Antibody Fv design against a bacterial HicA family toxin

The target is a type II toxin-antitoxin system HicA family toxin.

Target sequence: MKLPRDLGGVELARLLCKHFGYRQVNQEGSHMILQTDAPRSHRLSVPAHPVLRPGTLNAILRAVADAKGIAKEDILRHL

Starting heavy chain (HC) and light chain (LC), each numbered sequentially: VH: QVQLVQSGSELKKPGASVKVSCKASEYSSTKLSINWVKQAPGQGFEWMGWINTITDDPTYAQGFTGRFVFSLDTSVSTAYLQISSLKAEDTATYYCANSKNFALAYWGQGTTVTVSS VL: DVVMTQTPPSLPVNPGEPASISCRSSQSLMDGNGNNYLHWYLQKPGQSPQLLIYKASNRASGVPDRFSGSGSGTDFTLKISWVEAEDVGVYFCSQSLQATRTFGGGTKLEIK

Predicted complex (target, then binder):
Amino acid sequence: MKLPRDLGGVELARLLCKHFGYRQVNQEGSHMILQTDAPRSHRLSVPAHPVLRPGTLNAILRAVADAKGIAKEDILRHL
Amino acid sequence: QVQLVQSGSELKKPGASVKVSCKASEYSSTKLSINWVKQAPGQGFEWMGWINTITDDPTYAQGFTGRFVFSLDTSVSTAYLQISSLKAEDTATYYCANSKNFALAYWGQGTTVTVSS
Amino acid sequence: DVVMTQTPPSLPVNPGEPASISCRSSQSLMDGNGNNYLHWYLQKPGQSPQLLIYKASNRASGVPDRFSGSGSGTDFTLKISWVEAEDVGVYFCSQSLQATRTFGGGTKLEIK
Repeated sequence: MKLPRDLGGVELARLLCKHFGYRQVNQEGSHMILQTDAPRSHRLSVPAHPVLRPGTLNAILRAVADAKGIAKEDILRHL
Repeated sequence: QVQLVQSGSELKKPGASVKVSCKASEYSSTKLSINWVKQAPGQGFEWMGWINTITDDPTYAQGFTGRFVFSLDTSVSTAYLQISSLKAEDTATYYCANSKNFALAYWGQGTTVTVSS
Repeated sequence: DVVMTQTPPSLPVNPGEPASISCRSSQSLMDGNGNNYLHWYLQKPGQSPQLLIYKASNRASGVPDRFSGSGSGTDFTLKISWVEAEDVGVYFCSQSLQATRTFGGGTKLEIK
């Protein structure tokens, strides 16, 4: 599946919170800090850029996929 | 590095409202998360919650979900804590603080709200 | 909520002597990467709190090296290798592993 080219950081953070068990626990500068406790505690930084660069988006999706034990494609279906 | 300047202390009657301001220095204003912390006289600290300055979304600790409202005015780089229907138990010093490295690294000087009949 | 228990509640110390303050949490403050989200603050008389130690063992900027933090999981210690008059105040631990931050009850350090 192709990465979206127009996805913003705030939109991605909301999707991760809504569908993947994350919640926003902190903010450091323009980065939103998300946390999940299942299957293990994992903290994730999402920059609040209006449009995420493909490399940044891909890194976040891989980090979520690894933390949740799922495929990147499972996340992309919600985009 | 980060400076947080709070409004002056207030004396209020029960049932009134108070609005405490927390102004970030102009240099750091728009990307600074703001936590609110209560310290009752002679007591320790209660974290009240925080406001996300990216999305303007407040988060309230349990126990602070009713009469307490966090807000922002980004045009003047200022966060606000409003407490309505003041009770004697609201007598406390209220601090704003910024999180860095997950600690509350920078604190305002505090605003003492005294509620007496 | 995570309960933070500090001991002792009061700590009288002669100048030049060491001091040690304990903080225990009701659940582990360590994440999956081994980071401990335990922080130490000092509130001097009439002042707002200042951060001393973050993430168990890291000194905040400008904090003298006579302050050190140690511990992991549920047991943490703040040490002052020699106490000076300017160290008087109330010391608090706090955790930020959970979304709701909580604080210890404080330790009042006094000069004898």

The structures and effects described here are predictions from a structural model, plausible but not verified by experiment.

The first mutant combines HC N52Y and HC K100N and is predicted to bind far worse than the starting design. HC Asn52 in CDR-H2 hydrogen bonds to target Gln24, while HC Lys100 in CDR-H3 only grazes target Glu28. The mutant cannot be placed reliably on the target, so its contacts are unknown. A tyrosine ring may not fit in the asparagine's space, but either substitution could be responsible.

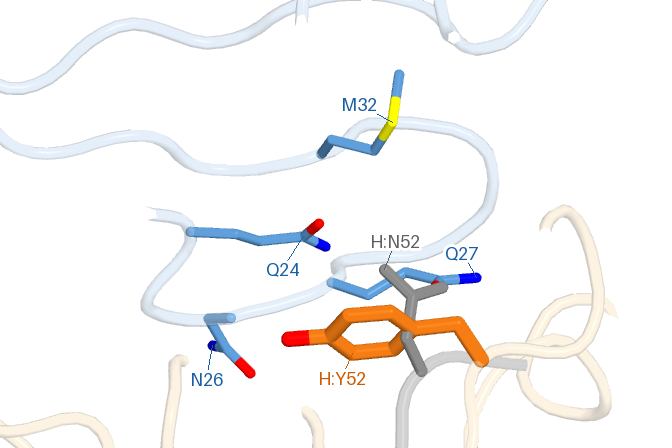
HC N52Y near target Gln24, Asn26, Gln27 and Met32, with the old side chain gray, the new one orange and target residues blue. The close-ups each come from a single predicted structure, whose polar contacts are dashed; the discussion ignores those that don't recur across predictions.

HC I51V with HC T55L, both in CDR-H2, leaves predicted binding about the same. HC Leu55 trades the threonine's contact with target Val10 for Arg14, Gln24 and Met32, and its backbone hydrogen bonds to Arg14. HC Asp57 gains a salt bridge to that arginine, while HC Val51 loses a faint contact with target Gln27. The added contacts bring no net benefit, and the starting design remains the current lead.

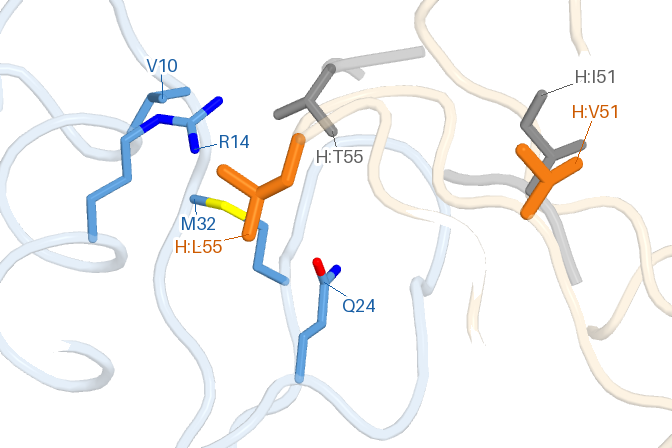
HC T55L and HC I51V with target Val10, Arg14, Gln24 and Met32.

Pairing HC S33D with HC I54T is predicted to diminish binding sharply. In the current lead, HC Ser33 in CDR-H1 hydrogen bonds to the backbone of target Gln27, and HC Ile54 rests against target Gln27, Ser30 and Ala48. No dependable binding mode emerges for the mutant. Burying a charge at position 33 could be costly, as could shrinking the hydrophobic side chain at 54.

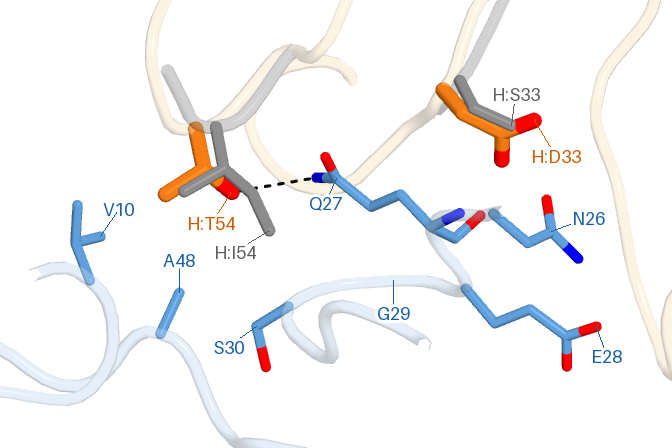
HC I54T and HC S33D with target Val10, Asn26 through Ser30, and Ala48.

With HC K31N and HC T55W, predicted binding is essentially unchanged, and neither is kept. The tryptophan spreads over target Ala13, Arg14, Cys17, Gln24 and Met32, well beyond the threonine's reach. However, HC Asn31 gives up the lysine's contacts with target Gly29 and Ser30, and HC Ser33 and Thr53 lose their hydrogen bonds to target Gln27. Those losses may cancel the extra packing.

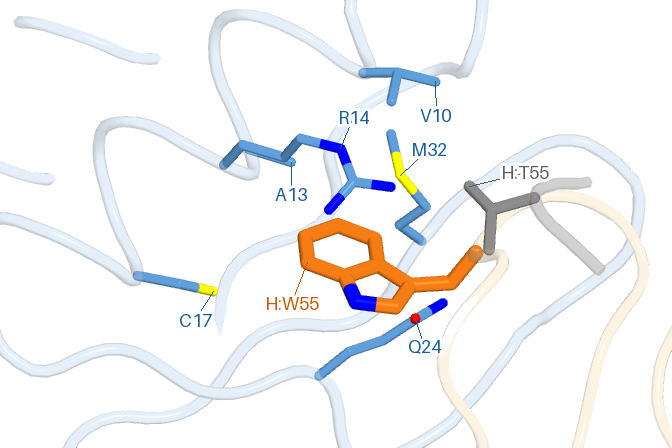
HC T55W with target Val10, Ala13, Arg14, Cys17, Gln24 and Met32.

The mutant carrying LC Y37W and LC L97M is predicted to bind better and becomes the current lead. LC Met97 in CDR-L3 keeps the leucine's backbone hydrogen bonds to target Gln35 and Arg43. LC Trp37 in CDR-L1 touches Arg43 more lightly than the tyrosine does, and HC Phe102 gains contact with target Val25. A subtle repacking may help, but the local contacts do not clearly explain the gain.

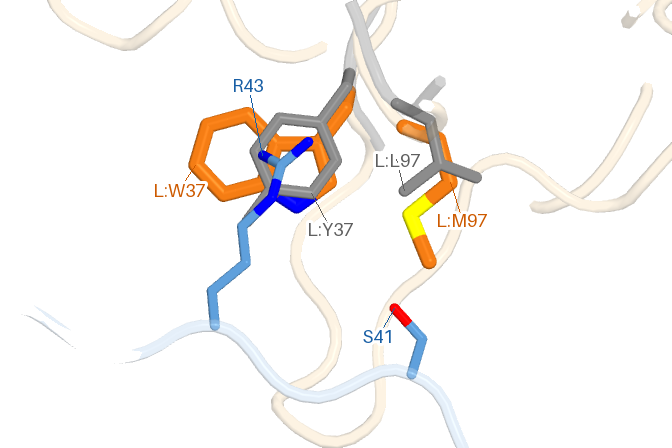
LC L97M and LC Y37W with target Ser41 and Arg43.

Adding HC L32T and HC D57E is predicted to boost binding, and both are carried forward. In CDR-H1, HC Leu32 only brushes target Gln27, whereas the threonine hydroxyl hydrogen bonds to the backbone of Gln27 and Gly29. In CDR-H2, HC Asp57 has no lasting contact, but the longer glutamate forms a salt bridge with Arg14 on the target helix. HC Ser99 also gains a hydrogen bond to target Glu28. Both substitutions supply suitable polar partners, so either or both may contribute.

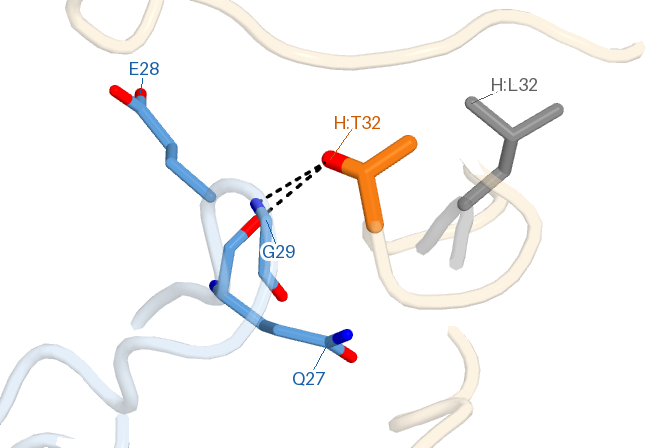
HC L32T with target Gln27, Glu28 and Gly29.

HC I51A together with LC S96D is predicted to bind worse than the current lead. HC Ala51 retains the isoleucine's marginal contact with target Gln27. LC Asp96 keeps the serine's backbone hydrogen bond to target Arg43 and adds a salt bridge to it. Meanwhile, HC Phe102 shifts toward target Glu28 and away from Val25, Asn26 and Arg43. That lost packing may outweigh the charge pair, and the alanine may also weaken support for CDR-H2.

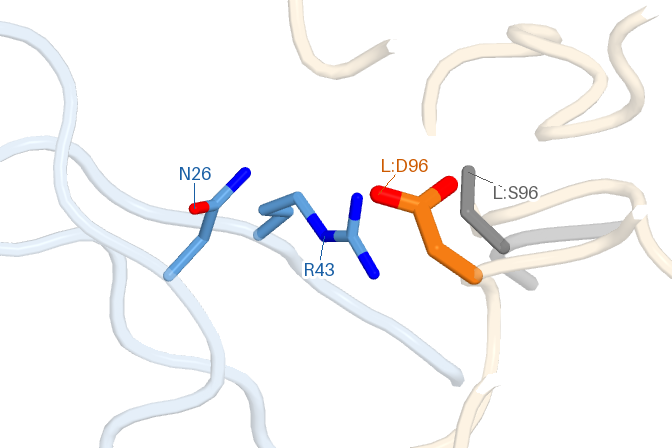
LC S96D with target Asn26 and Arg43.

Predicted binding holds steady with HC F102H and LC D31T, and the current lead stays. HC His102 in CDR-H3 preserves the backbone hydrogen bond to target Glu28 and the contact with Ile33, but lacks the phenylalanine's packing against Val25, Asn26 and Arg43. LC position 31 remains peripheral, near target Ser41, and LC Gln98 gains a hydrogen bond to target Arg23. Since similar packing is lost here without penalty, that loss alone may not explain the previous mutant.

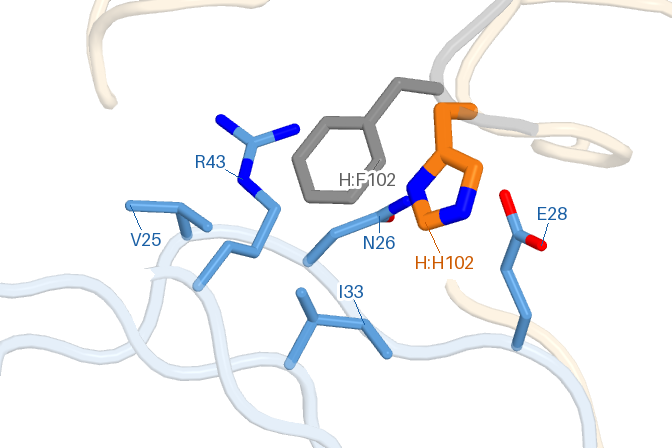
HC F102H with target Val25, Asn26, Glu28, Ile33 and Arg43.

HC W50F plus the reversion LC W37Y is predicted to bind about as well as the current lead, and is not adopted. HC Trp50 in CDR-H2 lies along the target strand from Gln24 to Gln27. Phenylalanine covers that stretch except for Gln27, which HC Asn52 now contacts. LC Tyr37 only skims target Arg43, against which the tryptophan has settled in the current lead. Either aromatic appears workable at each position, at least in this pairing.

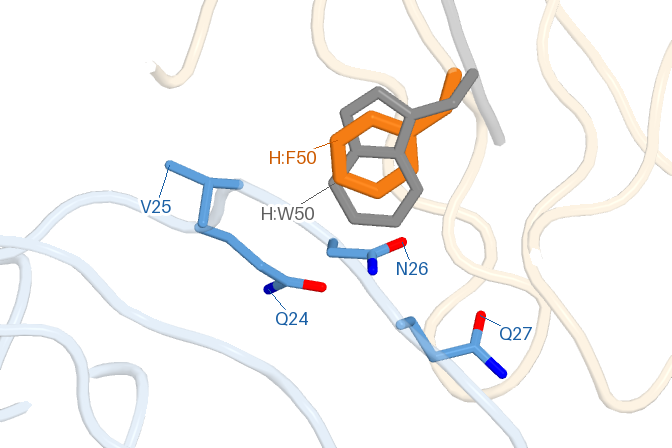
HC W50F with target Gln24, Val25, Asn26 and Gln27.

A mutant with HC S33G and HC I34V is predicted to bind better and takes over as the current lead. Glycine forfeits the serine's side-chain hydrogen bonds to target Asn26 and Gln27. It keeps the backbone-to-backbone bond with Gln27 and adds one from its own backbone to the Gln27 side chain. HC Ile54 also reaches target Met32. Removing a side chain may let CDR-H1 sit closer, though HC Val34, which like the isoleucine has no stable target contact, could help indirectly.

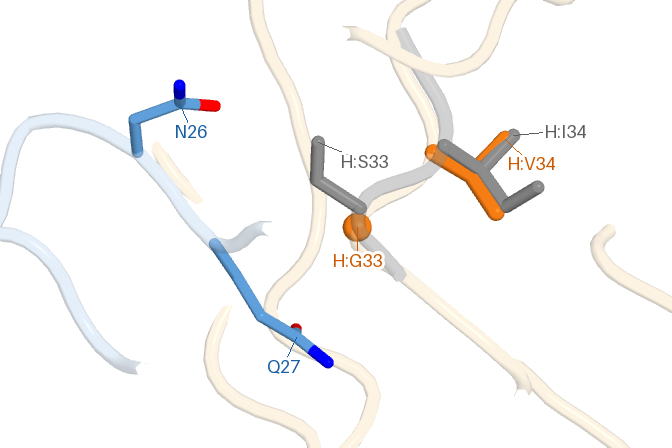
HC S33G and HC I34V with target Asn26 and Gln27.

LC N33D and LC A99P together make no real difference to predicted binding and are not retained. The aspartate in CDR-L1 forms a salt bridge with target Arg40, where the asparagine has no regular partner. The proline in CDR-L3 presses against target Arg23 and Val25, which the alanine just reaches. Exposed salt bridges compete with water, which may limit the value of this one.

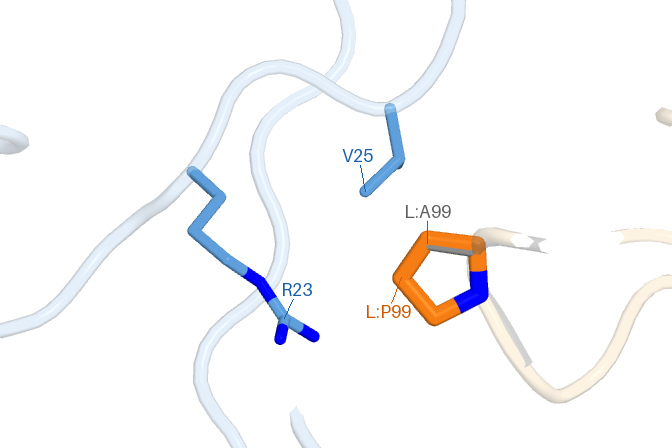
LC A99P with target Arg23 and Val25.

Combining LC Q98R with LC A99P again gives about the same predicted binding, so the current lead stands. Unlike the unengaged glutamine, LC Arg98 pairs with target Asp37, but it also approaches the like charge of target Arg23. The proline contacts target Val25, while LC Arg101 loses its hydrogen bond to the Val25 backbone. Gains and losses plausibly balance.

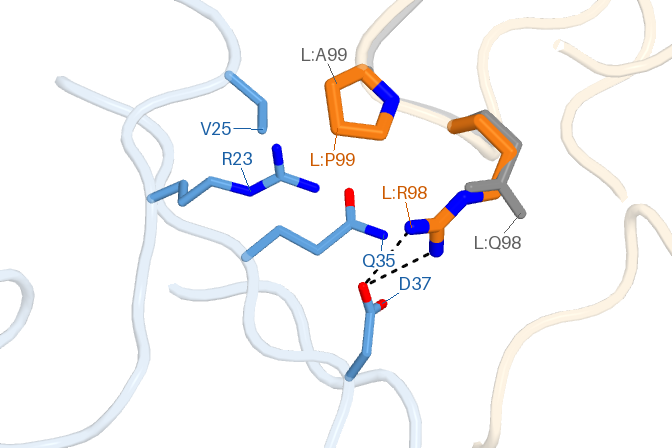
LC Q98R and LC A99P with target Arg23, Val25, Gln35 and Asp37.

HC W50V with LC R101N is predicted to diminish binding greatly. Valine only grazes target Gln24, abandoning the tryptophan's broad coverage through Gln27. The shorter LC Asn101 loses the arginine's hydrogen bond to the target Val25 backbone, and LC Met97 loses its bond to target Arg43. Because phenylalanine is tolerated at HC 50, and the previous mutant loses the same Val25 bond without harm, the missing aromatic ring is the likelier cause.

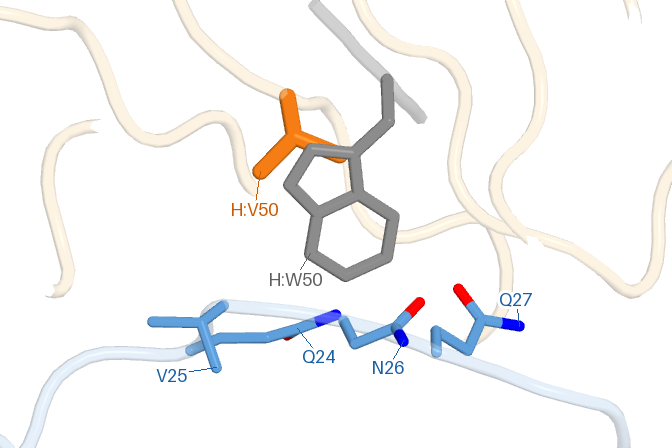
HC W50V with target Gln24, Val25, Asn26 and Gln27.

For HC T30S with LC Q98R, predicted binding is level with the current lead, and neither is taken up. Neither threonine nor serine at HC 30 engages the target consistently. LC Arg98 again forms a salt bridge with target Asp37, and LC Arg101 switches its hydrogen bond from the target Val25 backbone to Asn26. The Asp37 pairing shows no net benefit in either combination.

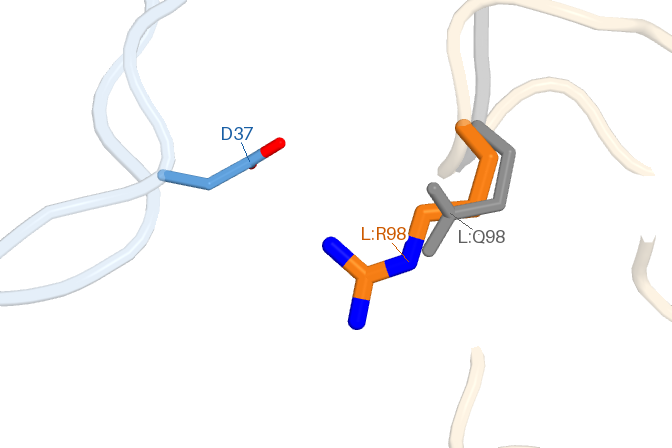
LC Q98R with target Asp37.

The reversion HC T32L, paired with LC A99S, is predicted to bind much worse. Leucine has no hydroxyl, so the threonine's hydrogen bonds to the backbone of target Gln27 and Gly29 give way to faint contacts. HC Gly33 also loses its bond to the Gln27 side chain, and HC Ser99 its bond to target Glu28. LC Ser99 gains a hydrogen bond to target Arg23 that alanine cannot make. This suggests that HC Thr32 organizes the surrounding network, although it is not tested alone.

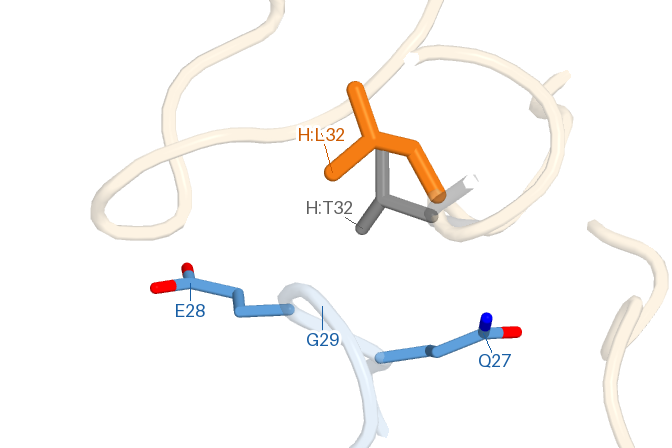
HC T32L with target Gln27, Glu28 and Gly29.

Introducing HC S99Y and LC M97E is predicted to diminish binding severely, leaving no trustworthy model of the complex. In the current lead, HC Ser99 hydrogen bonds to target Asn26 and Glu28, and the LC Met97 backbone bonds to target Gln35 and Arg43. Tyrosine may overcrowd the serine's polar site, and glutamate may be unwelcome near target Asp37. The two effects cannot be separated.

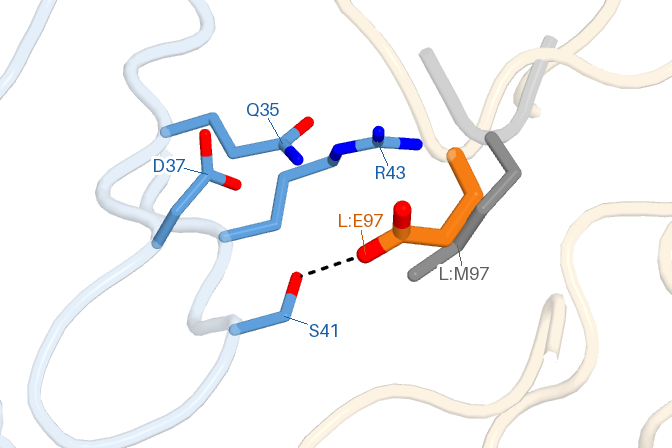
LC M97E with target Gln35, Asp37, Ser41 and Arg43.

The mutant with HC G33L and HC S99G is predicted to bind far worse, and its position on the target is unresolved. Leucine adds bulk where the HC Gly33 backbone meets target Gln27, which could push the chains apart. Glycine at HC 99 removes the hydroxyl that bonds to target Asn26 and Glu28. Either could disrupt recognition of this strand.

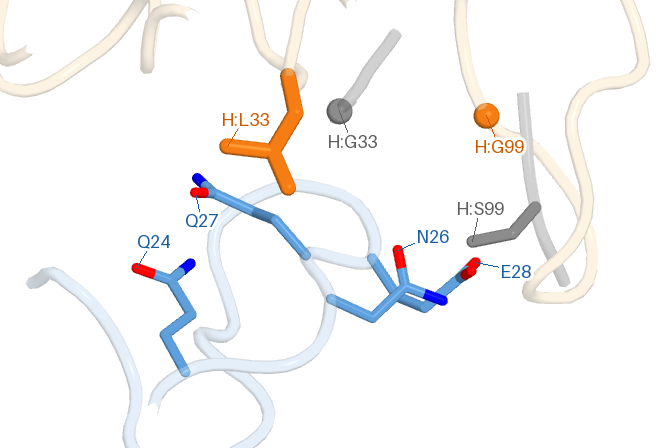
HC G33L and HC S99G with target Gln24, Asn26, Gln27 and Glu28.

The best design overall carries HC L32T, S33G, I34V and D57E with LC Y37W and L97M. It is predicted to bind far better than the starting design, with moderate confidence in the modelled interface.

Final sequence: VH: QVQLVQSGSELKKPGASVKVSCKASEYSSTKTGVNWVKQAPGQGFEWMGWINTITDEPTYAQGFTGRFVFSLDTSVSTAYLQISSLKAEDTATYYCANSKNFALAYWGQGTTVTVSS VL: DVVMTQTPPSLPVNPGEPASISCRSSQSLMDGNGNNWLHWYLQKPGQSPQLLIYKASNRASGVPDRFSGSGSGTDFTLKISWVEAEDVGVYFCSQSMQATRTFGGGTKLEIK

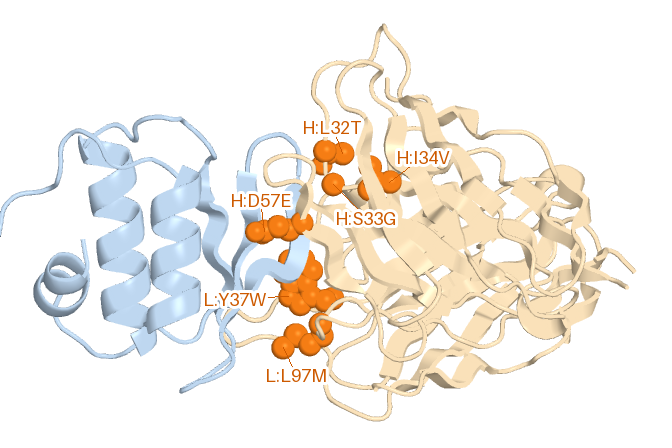
The final complex, with the target pale blue, the binder pale orange and side chains that differ from the start as orange spheres.

The predictions favor a binder that fits closely along the target stretch from Gln24 to Gly29 and satisfies its polar groups. Bearing in mind that every substitution is tested in a pair, they point to threonine at HC 32 for the Gln27 and Gly29 backbone, glycine at HC 33 beside Gln27, and serine at HC 99 for Asn26 and Glu28. An aromatic ring at HC 50 covers the strand, and HC Asn52 and Thr53 hydrogen bond to target Gln24 and Gln27.

Around that core, the favored design has hydrophobic HC Ile54 against target Met32 and Ala48, HC Glu57 opposite target Arg14, and rings at HC 102 and LC 37 near target Arg43. Backbone hydrogen bonds from HC 101 and 102 hold target Glu28, while those from LC 96 and 97 hold Arg43 and Gln35.

The predictions disfavor combinations that put bulk or charge at HC 33, tyrosine at HC 52, a small aliphatic residue at HC 50, leucine at HC 32 or an acid at LC 96 or 97, or that replace HC Ser99. Larger side chains at HC 55 and salt bridges to target Asp37 or Arg40 add contacts without improving predicted binding, so preserving the central hydrogen bonds appears more valuable than extending the edges.